# Minibinder variants against a YlbF family regulator from Eubacteriales

Target, the YlbF family regulator: MMDEGKLSIPFFPDTEDIRQGTKKLTDMICHTEDYKCYQKDLTVLKEQEELYRKFKEFRGKSLYLQLEKGQEQYFEKIESLHSEYKDVLTEPVVVDFLSAEQRMCKLMRLVYDGIAENIKLDLSYMDEL

Starting binder: REKLKEYFNRFFAAVFADDDELFDRIEAEFREEFGDLGDEDARMSLFFVNEIRYNHFILHYPR

This is the structural model for those sequences.
């Protein structure tokens, strides 16, 4: 029951204080300059429809290449992919968005790592694997 | 080119270890060695690594 509740409903009424704390945290994140820059640069990128389409195409190929098992010649493959999309990746709109995205991802990693640091689950059984 | 591949392998290892402090240290070394970034290969290597880090983030962190 409780495990199914976590999968189906992220918040239950008996955890109202936790919901309020989560809301406060997300409000703080959404008021950062990092978040504002990310949203602004994303909007600007999306307005250039063909550029954004090609950028998304690159993103999908980049992700797929990283998921390939075996990683043989990975450096050469990623190098070739970036060369194929060089005109897209050098556009100022894309450069600005990627920079803002890196800062936003760094912020989110700090948040997630902070949660994990302070709320430790007992995973000692994994030491025996 | 060989030095760039060496840096790439070091960055890759730091990403998969989720070691942000190591990553930042490697980046600082890289930028000091290729500081003007006039070398196109050096600039592209930074783009490679940043994309790897982004992909690792979306695959391994909750959304």
């Amino acid at each position: 029951m409780m495990d199914e509740g976590k999968l189906s409903i992220p918040f239950f009424p008996d955890t109202e204080d936790i919901r309020q704390g989560t809301k406060k945290l997300t409000d703080m994140i959404c008021h950062t300059e990092d978040y504002k820059c990310y949203q602004k640069d994303l909007t600007v990128l999306k307005e250039q429809e063909e550029l954004y389409r090609k950028f998304k195409e690159f993103r999908g190929k980049s992700l797929y290449l990283q998921l390939e098992k075996g990683q043989e010649q990975y450096f050469e493959k990623i190098e070739s992919l970036h060369s194929e999309y060089k005109d897209v990746l050098t556009e100022p709109v894309v450069v600005d968005f990627l920079s803002a995205e890196q800062r936003m991802c760094k912020l989110m990693r700090l948040v997630y790592d902070g949660i994990a640091e302070n709320i430790k689950l007992d995973l000692s059984y994994m030491d025996e694997l | 080119r060989e030095k760039l591949k060496e840096y790439f392998n070091r960055f890759f290892a730091a990403v998969f270890a989720d070691d942000d402090e190591l990553f930042d240290r490697i980046e600082a070394e890289f930028r000091e060695e290729f500081g003007d970034l006039g070398d196109e290969d050096a600039r592209m290597s930074l783009f490679f690594v940043n994309e790897i880090r982004y992909n690792h983030f979306i695959l391994h962190y909750p959304r």

All structures and binding effects described here were computed, not measured.

## p.Arg1Glu and p.Asn50Phe

In the starting binder, which served as the first template, Arg1 lay against target Phe75 and paired with Glu79, while Asn50 hydrogen-bonded to target Gln102. Replacing both was predicted to be harmless, but brought no advantage and was not kept. Glu1 made no lasting contact, whereas Phe50 still met Gln102, now with a backbone hydrogen bond. Neither original side chain appeared essential.

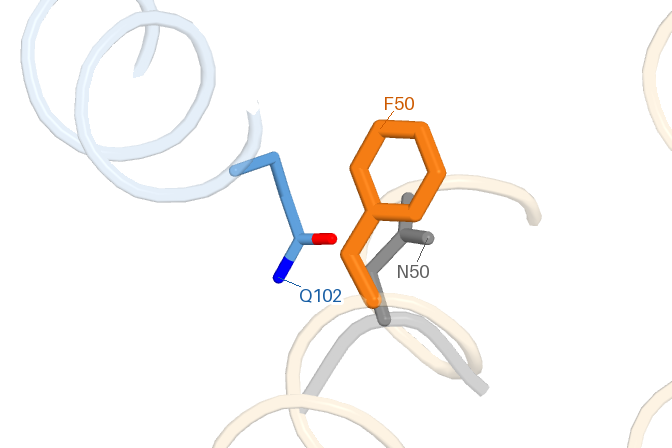
The p.Asn50Phe replacement beside target Gln102, with the old side chain gray, the new one orange and the target blue. The close-ups each come from a single predicted structure, whose polar contacts are dashed; the discussion ignores those that don't recur across predictions.

## p.Asp24Asn and p.Arg53Ile

Binder Asp24, in the second helix, formed a salt bridge with target Lys106, and Arg53, in the third, rested against the similarly charged target Arg109. The predicted effect of replacing them was negative, and the template stood. The variant could not be placed reliably on the target, so no contacts were available to explain the loss.

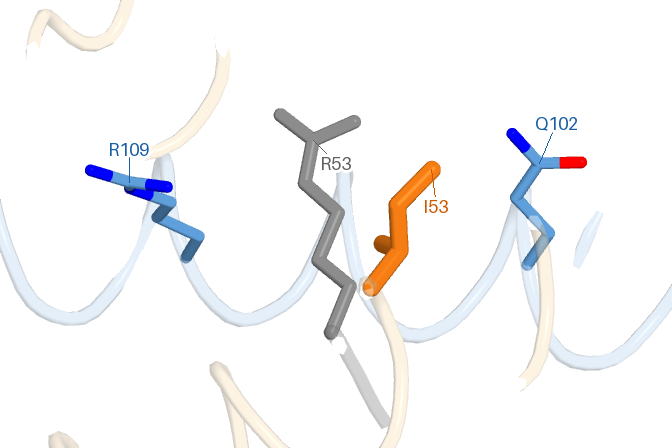
The p.Arg53Ile replacement with target Gln102 and Arg109.

## p.Phe47Met and p.Phe48Ala

In the binder's third helix, Phe47 only grazed target His82, while Phe48 pressed against target Phe75, Ile78, Glu79 and His82. Computed binding went up sharply with these replacements, and the variant became the template. Met47 reached target Leu89, and Ala48 retained only His82. The adjacent rings may have been too bulky for the helix to settle well, although neither replacement was tested alone.

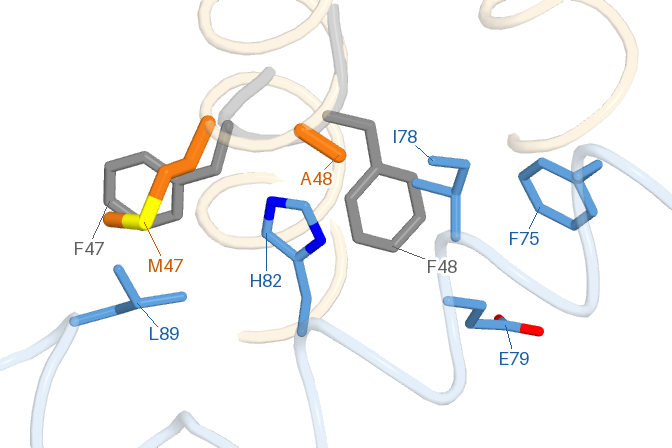
The p.Phe47Met and p.Phe48Ala replacements among target Phe75, Ile78, Glu79, His82 and Leu89.

## p.Asn55Val

Binder Asn55, also in the third helix, hydrogen-bonded to target Ser62 and Gln66 and touched target Leu63. Valine was predicted to be harmful and was set aside. It merely leaned on Gln66, and binder Ile52 lost its backbone hydrogen bond to that residue. A valine side chain cannot form hydrogen bonds, which probably unsettled this polar patch.

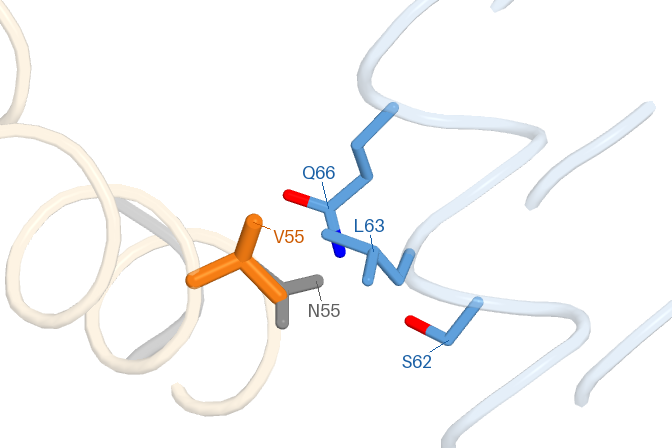
The p.Asn55Val replacement facing target Ser62, Leu63 and Gln66.

## p.Arg1Ile and p.Leu4Ala

At the binder's N-terminal end, Arg1 paired with target Glu79 and Leu4 brushed target Phe75. Predicted affinity was lower after the double replacement, which was dropped. Neither Ile1 nor Ala4 held a steady contact. An exposed isoleucine or poorer packing around the first helix could have been responsible.

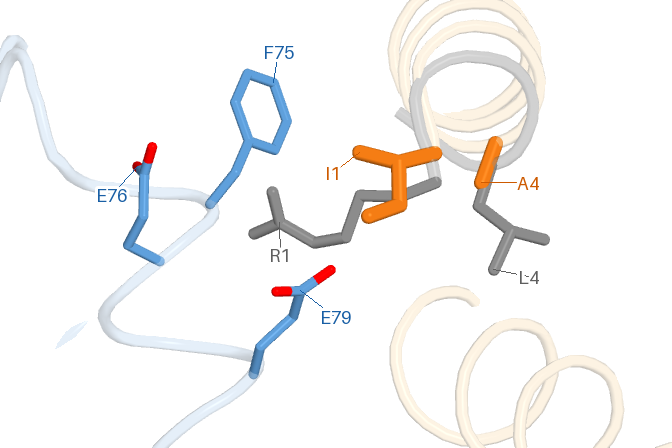
The p.Arg1Ile and p.Leu4Ala replacements near target Phe75, Glu76 and Glu79.

## p.Phe16Asn and p.Glu51Lys

Binder Phe16 scarcely reached target Gln66, whereas Glu51 sat against target Phe58 and formed a salt bridge with target Arg59. This variant produced a large predicted loss and was rejected. Asn16 had no stable partner, and Lys51 put a positive charge beside Arg59. Turning attraction into repulsion was a plausible cause, though the share of each replacement remained unknown.

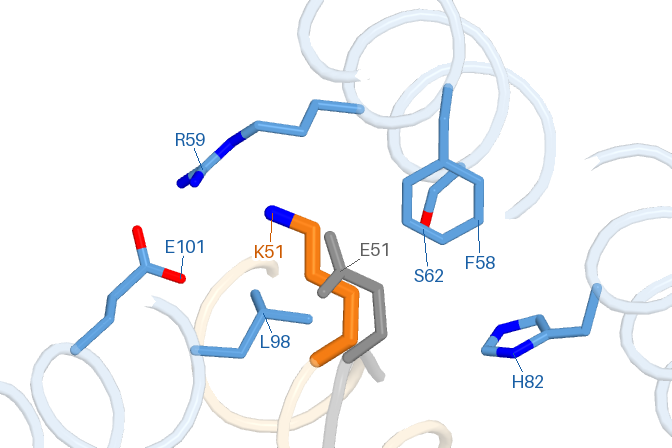
The p.Glu51Lys replacement with target Phe58, Arg59 and their neighbours.

## p.Arg1Ser

Binder Arg1, still paired with target Glu79, was next replaced alone. Serine was predicted to be helpful and entered the template. Ser1 gave up the salt bridge and only skimmed target Phe75, so the contacts did not explain the gain. A small polar residue may simply have suited the chain end.

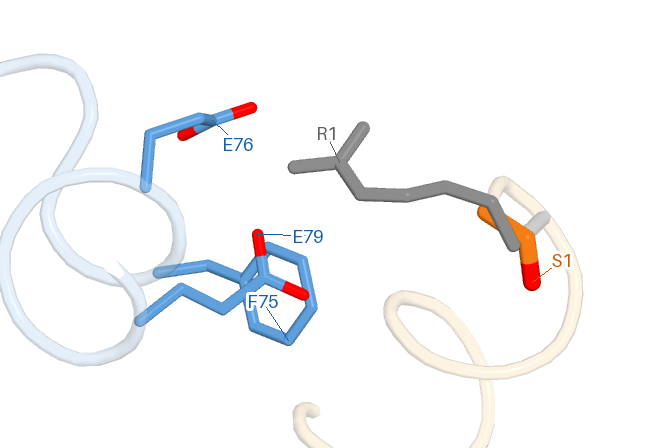
The p.Arg1Ser replacement near target Phe75, Glu76 and Glu79.

## p.Glu51Ile

Binder Glu51 contacted target Phe58 and offset the charge of target Arg59. With isoleucine there, computed binding stayed about level, and the template kept glutamate. Ile51 nestled against target Phe58 and Leu98, suggesting that hydrophobic contact could make up for the missing salt bridge.

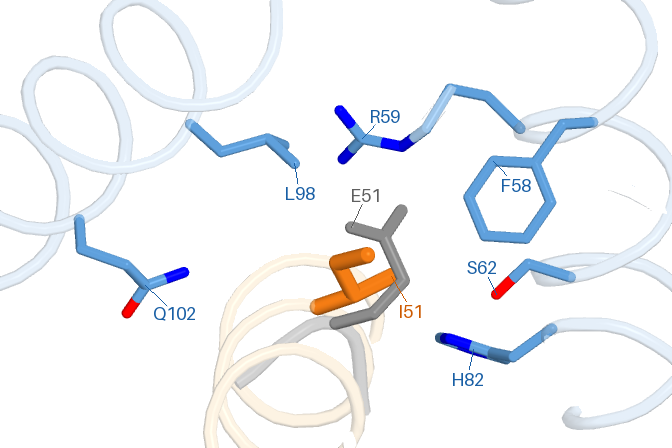
The p.Glu51Ile replacement with target Phe58, Arg59, Leu98 and their neighbours.

## p.Ser1Phe

Binder Ser1 made only glancing contact with target Phe75. Phenylalanine lowered predicted affinity, so serine stayed. The new ring did lie against Phe75, but that contact evidently did not pay, perhaps because a large hydrophobic group remained partly exposed at the terminus.

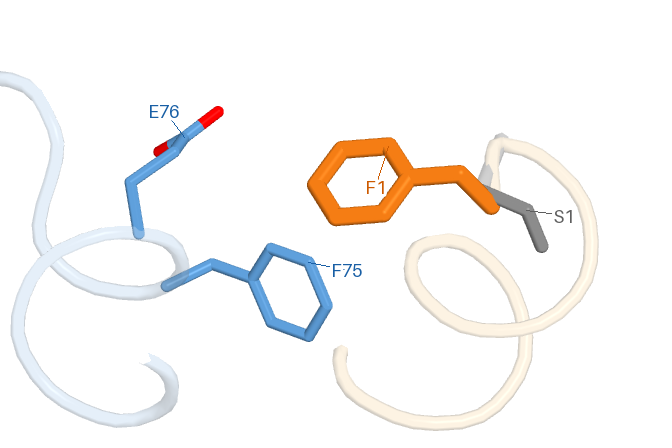
The p.Ser1Phe replacement beside target Phe75 and Glu76.

## p.Phe16Glu and p.Arg63Leu

Phe16, in the binder's first helix, hardly met target Gln66, and the C-terminal Arg63 had no steady partner. The predicted effect was positive, and both replacements joined the template. Glu16 formed a salt bridge with target Lys69, binder Leu63 settled against target Tyr112, and binder Asp24 paired with target Lys106 again. Either newly engaged position, or both, could have supplied the benefit.

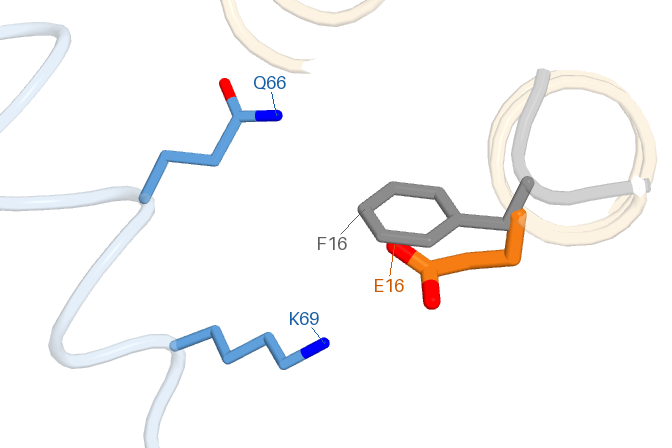
The p.Phe16Glu replacement with target Gln66 and Lys69.

## p.Ile52Asn and p.Pro62Leu

Binder Ile52 rested on target Gln66, and Pro62, in the binder's tail, on target Tyr112, each with a backbone hydrogen bond. Computed binding went down, and neither replacement was retained. Asn52 added a hydrogen bond to target Tyr74, but binder Phe8 lost contact with target Tyr74 and Ile78. Leu62 touched Tyr112 without the backbone bond. Disturbed hydrophobic packing or a looser tail may have outweighed the added polar contact.

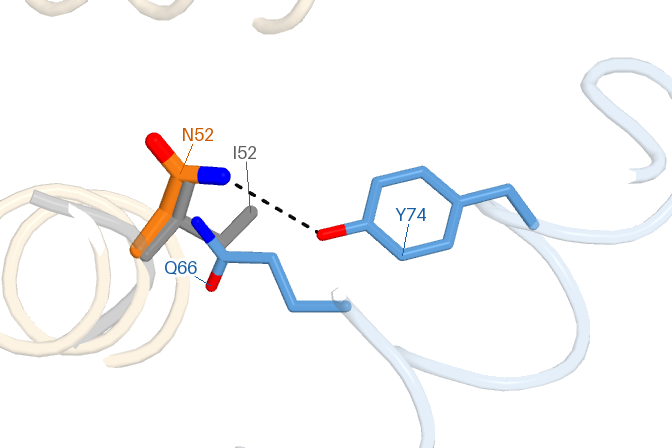
The p.Ile52Asn replacement with target Gln66 and Tyr74.

## p.Ile52Asn and p.Tyr54Pro

This variant again replaced binder Ile52, next to target Gln66, along with Tyr54, which spanned target Arg59, Glu101 and Cys105. Predicted affinity was far lower, leaving the template unchanged. No dependable bound arrangement emerged. Proline lacks the backbone amide hydrogen that a helix needs, so distortion of the third helix was a reasonable suspicion.

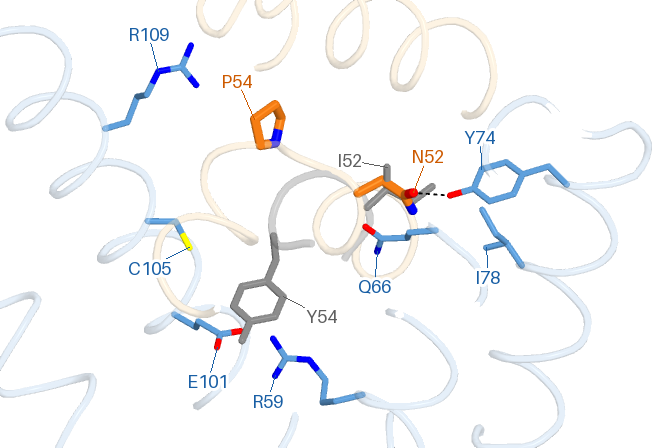
The p.Ile52Asn and p.Tyr54Pro replacements with target residues including Arg59, Gln66, Tyr74, Glu101 and Cys105.

## p.Lys5Trp

Lys5, in the binder's first helix, lay along target Phe75 and formed a salt bridge with target Glu76. Tryptophan brought a predicted loss and was discarded. Trp5 preserved the Phe75 contact but not the charge pair, and binder Phe8 parted from target Tyr74. Lysine probably fitted better because it offered both a hydrocarbon stem and a charged tip.

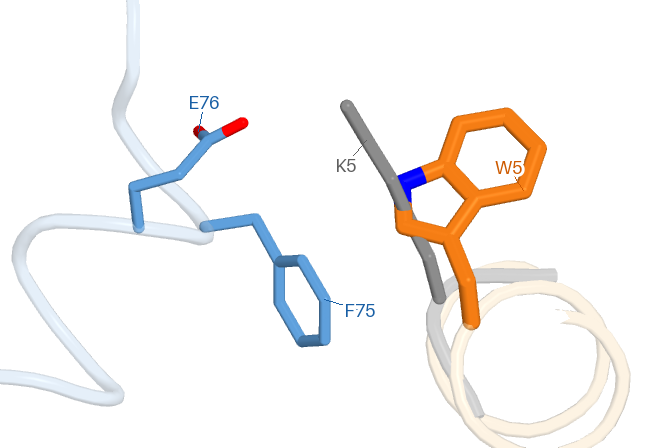
The p.Lys5Trp replacement beside target Phe75 and Glu76.

## p.Tyr54Arg and p.Tyr61Val

Binder Tyr54 covered target Arg59, Glu101 and Cys105, while Tyr61, in the tail, touched target Arg109 and Tyr112 and hydrogen-bonded to Asp113. The two replacements were predicted to be harmful together and were not adopted. Arg54 paired with Glu101, but sat near the positive Arg59 and left Cys105. Val61 reached only Tyr112. The new salt bridge apparently could not repay what the tyrosines had provided.

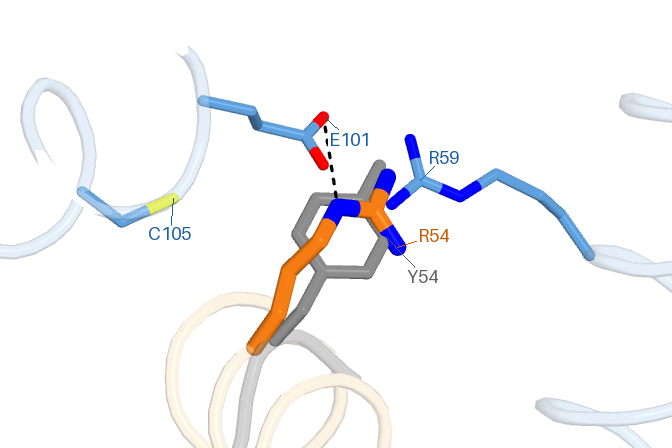
The p.Tyr54Arg replacement facing target Arg59, Glu101 and Cys105.

## p.Tyr54Pro and p.Tyr61Val

The same binder tyrosines, centred near target Glu101 and Tyr112 respectively, now became proline and valine. Computed binding fell steeply, and the template held. Pro54 touched target Glu101, Gln102 and Cys105, Val61 again met only Tyr112, and binder Phe57 separated from target Arg109. Because the preceding variant also carried Val61, the deeper loss pointed to proline, probably through strain in the helix.

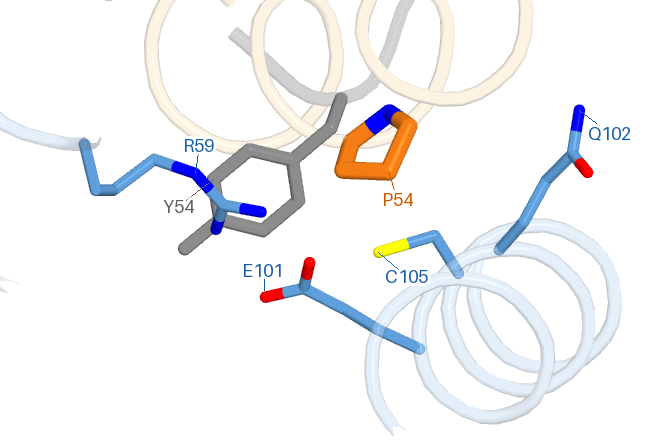
The p.Tyr54Pro replacement with target Arg59, Glu101, Gln102 and Cys105.

## p.Glu40Tyr and p.Phe57Tyr

Near opposite ends of the binder's third helix, Glu40 paired with target Lys86 and Phe57 sat among target Cys105, Met108, Arg109 and Tyr112. The variant had a negative predicted effect and went no further. Tyr40 touched Lys86 without a salt bridge, and Tyr57 kept only Cys105 and Tyr112. The cause could have been the lost charge, a hydroxyl in a largely nonpolar site, or both.

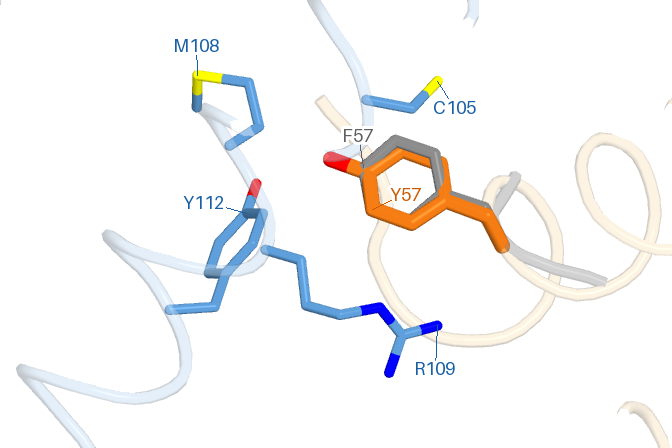
The p.Phe57Tyr replacement among target Cys105, Met108, Arg109 and Tyr112.

## p.Asn55Asp

Binder Asn55 linked target Ser62 and Gln66 through hydrogen bonds. Predicted affinity was lower with aspartate, so asparagine remained. Asp55 preserved the packing and the bond to Ser62, but not the bond to Gln66. As with valine, the result suggested a need for the neutral amide, which can both donate and accept hydrogen bonds.

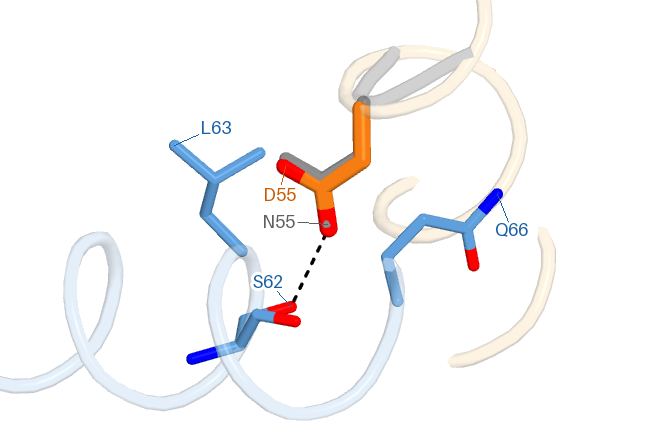
The p.Asn55Asp replacement facing target Ser62, Leu63 and Gln66.

## p.Phe12Val and p.Asn50Asp

Binder Phe12 leaned on target Lys69 and Tyr74, and Asn50 on target Gln102. Replacing them made little difference to computed binding, and the template was left alone. Val12 lost steady contact, while Asp50 hydrogen-bonded to Gln102 and binder Ile52 picked up Tyr74. These changes may have cancelled out, or each may have mattered little.

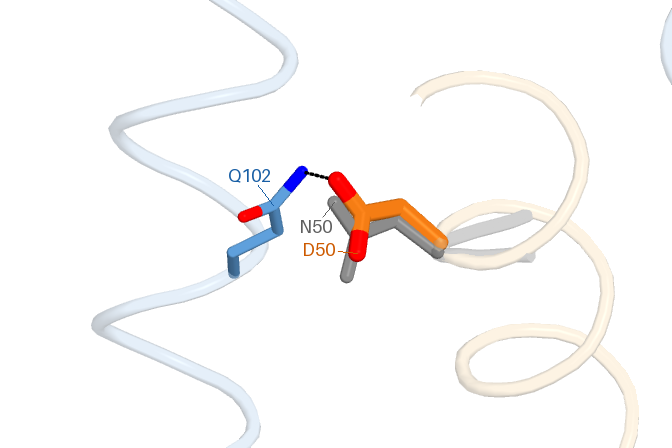
The p.Asn50Asp replacement beside target Gln102.

## p.Tyr54Gln and p.Tyr61Ile

Binder Tyr54 lay across target Arg59, Glu101 and Cys105, and Tyr61 engaged target Arg109, Tyr112 and Asp113. The predicted loss from replacing them was large, and the variant was rejected. Gln54 retained only Glu101 and Ile61 only Tyr112. Binder Pro62 lost its backbone bond to Tyr112, and binder Leu63 its contact there. Removing both rings seemed to thin the interface and loosen the tail.

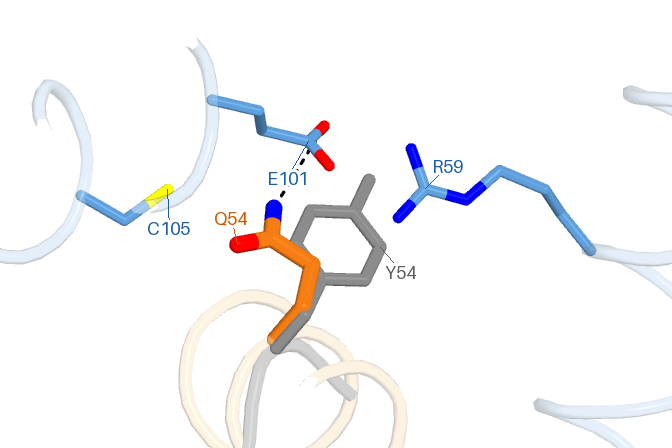
The p.Tyr54Gln replacement with target Arg59, Glu101 and Cys105.

## The resulting design and what the predictions favored

The best design carried p.Arg1Ser, p.Phe16Glu, p.Phe47Met, p.Phe48Ala and p.Arg63Leu, and its predicted affinity was far higher than that of the starting binder.

Final sequence: SEKLKEYFNRFFAAVEADDDELFDRIEAEFREEFGDLGDEDARMSLMAVNEIRYNHFILHYPL

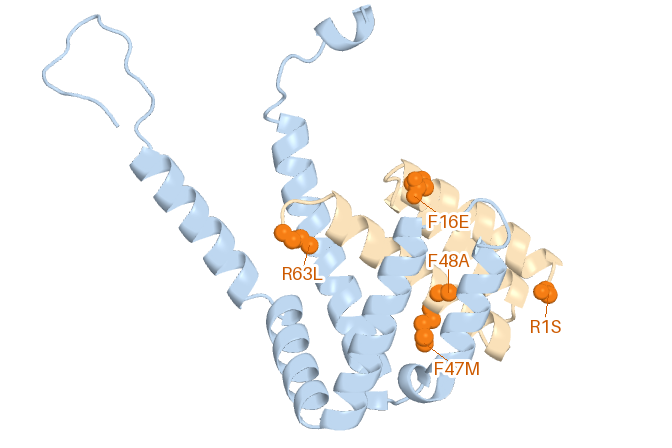
The final complex, with the target pale blue, the binder pale orange and the side chains that differ from the start as orange spheres.

The binder's third helix and tail carried most of this confidently modelled interface. The predictions favored flexible Met47 together with small Ala48 near target Leu89 and His82, and an amide at binder position 55 for target Ser62 and Gln66. They also favored keeping the aromatic Tyr54, Phe57 and Tyr61 along the target helix from Glu101 to Asp113, although each was changed only in double replacements. Binder position 51 accepted an acidic or a hydrophobic side chain, and position 50 appeared tolerant.

At the edges, the predictions preferred small, polar Ser1, Lys5 opposite target Glu76, and the combination of Glu16 opposite target Lys69 with binder Leu63 on target Tyr112. They argued against proline in the third helix, paired aromatic rings at binder positions 47 and 48, a bulky hydrophobic N-terminus and, less directly, a positive charge beside target Arg59.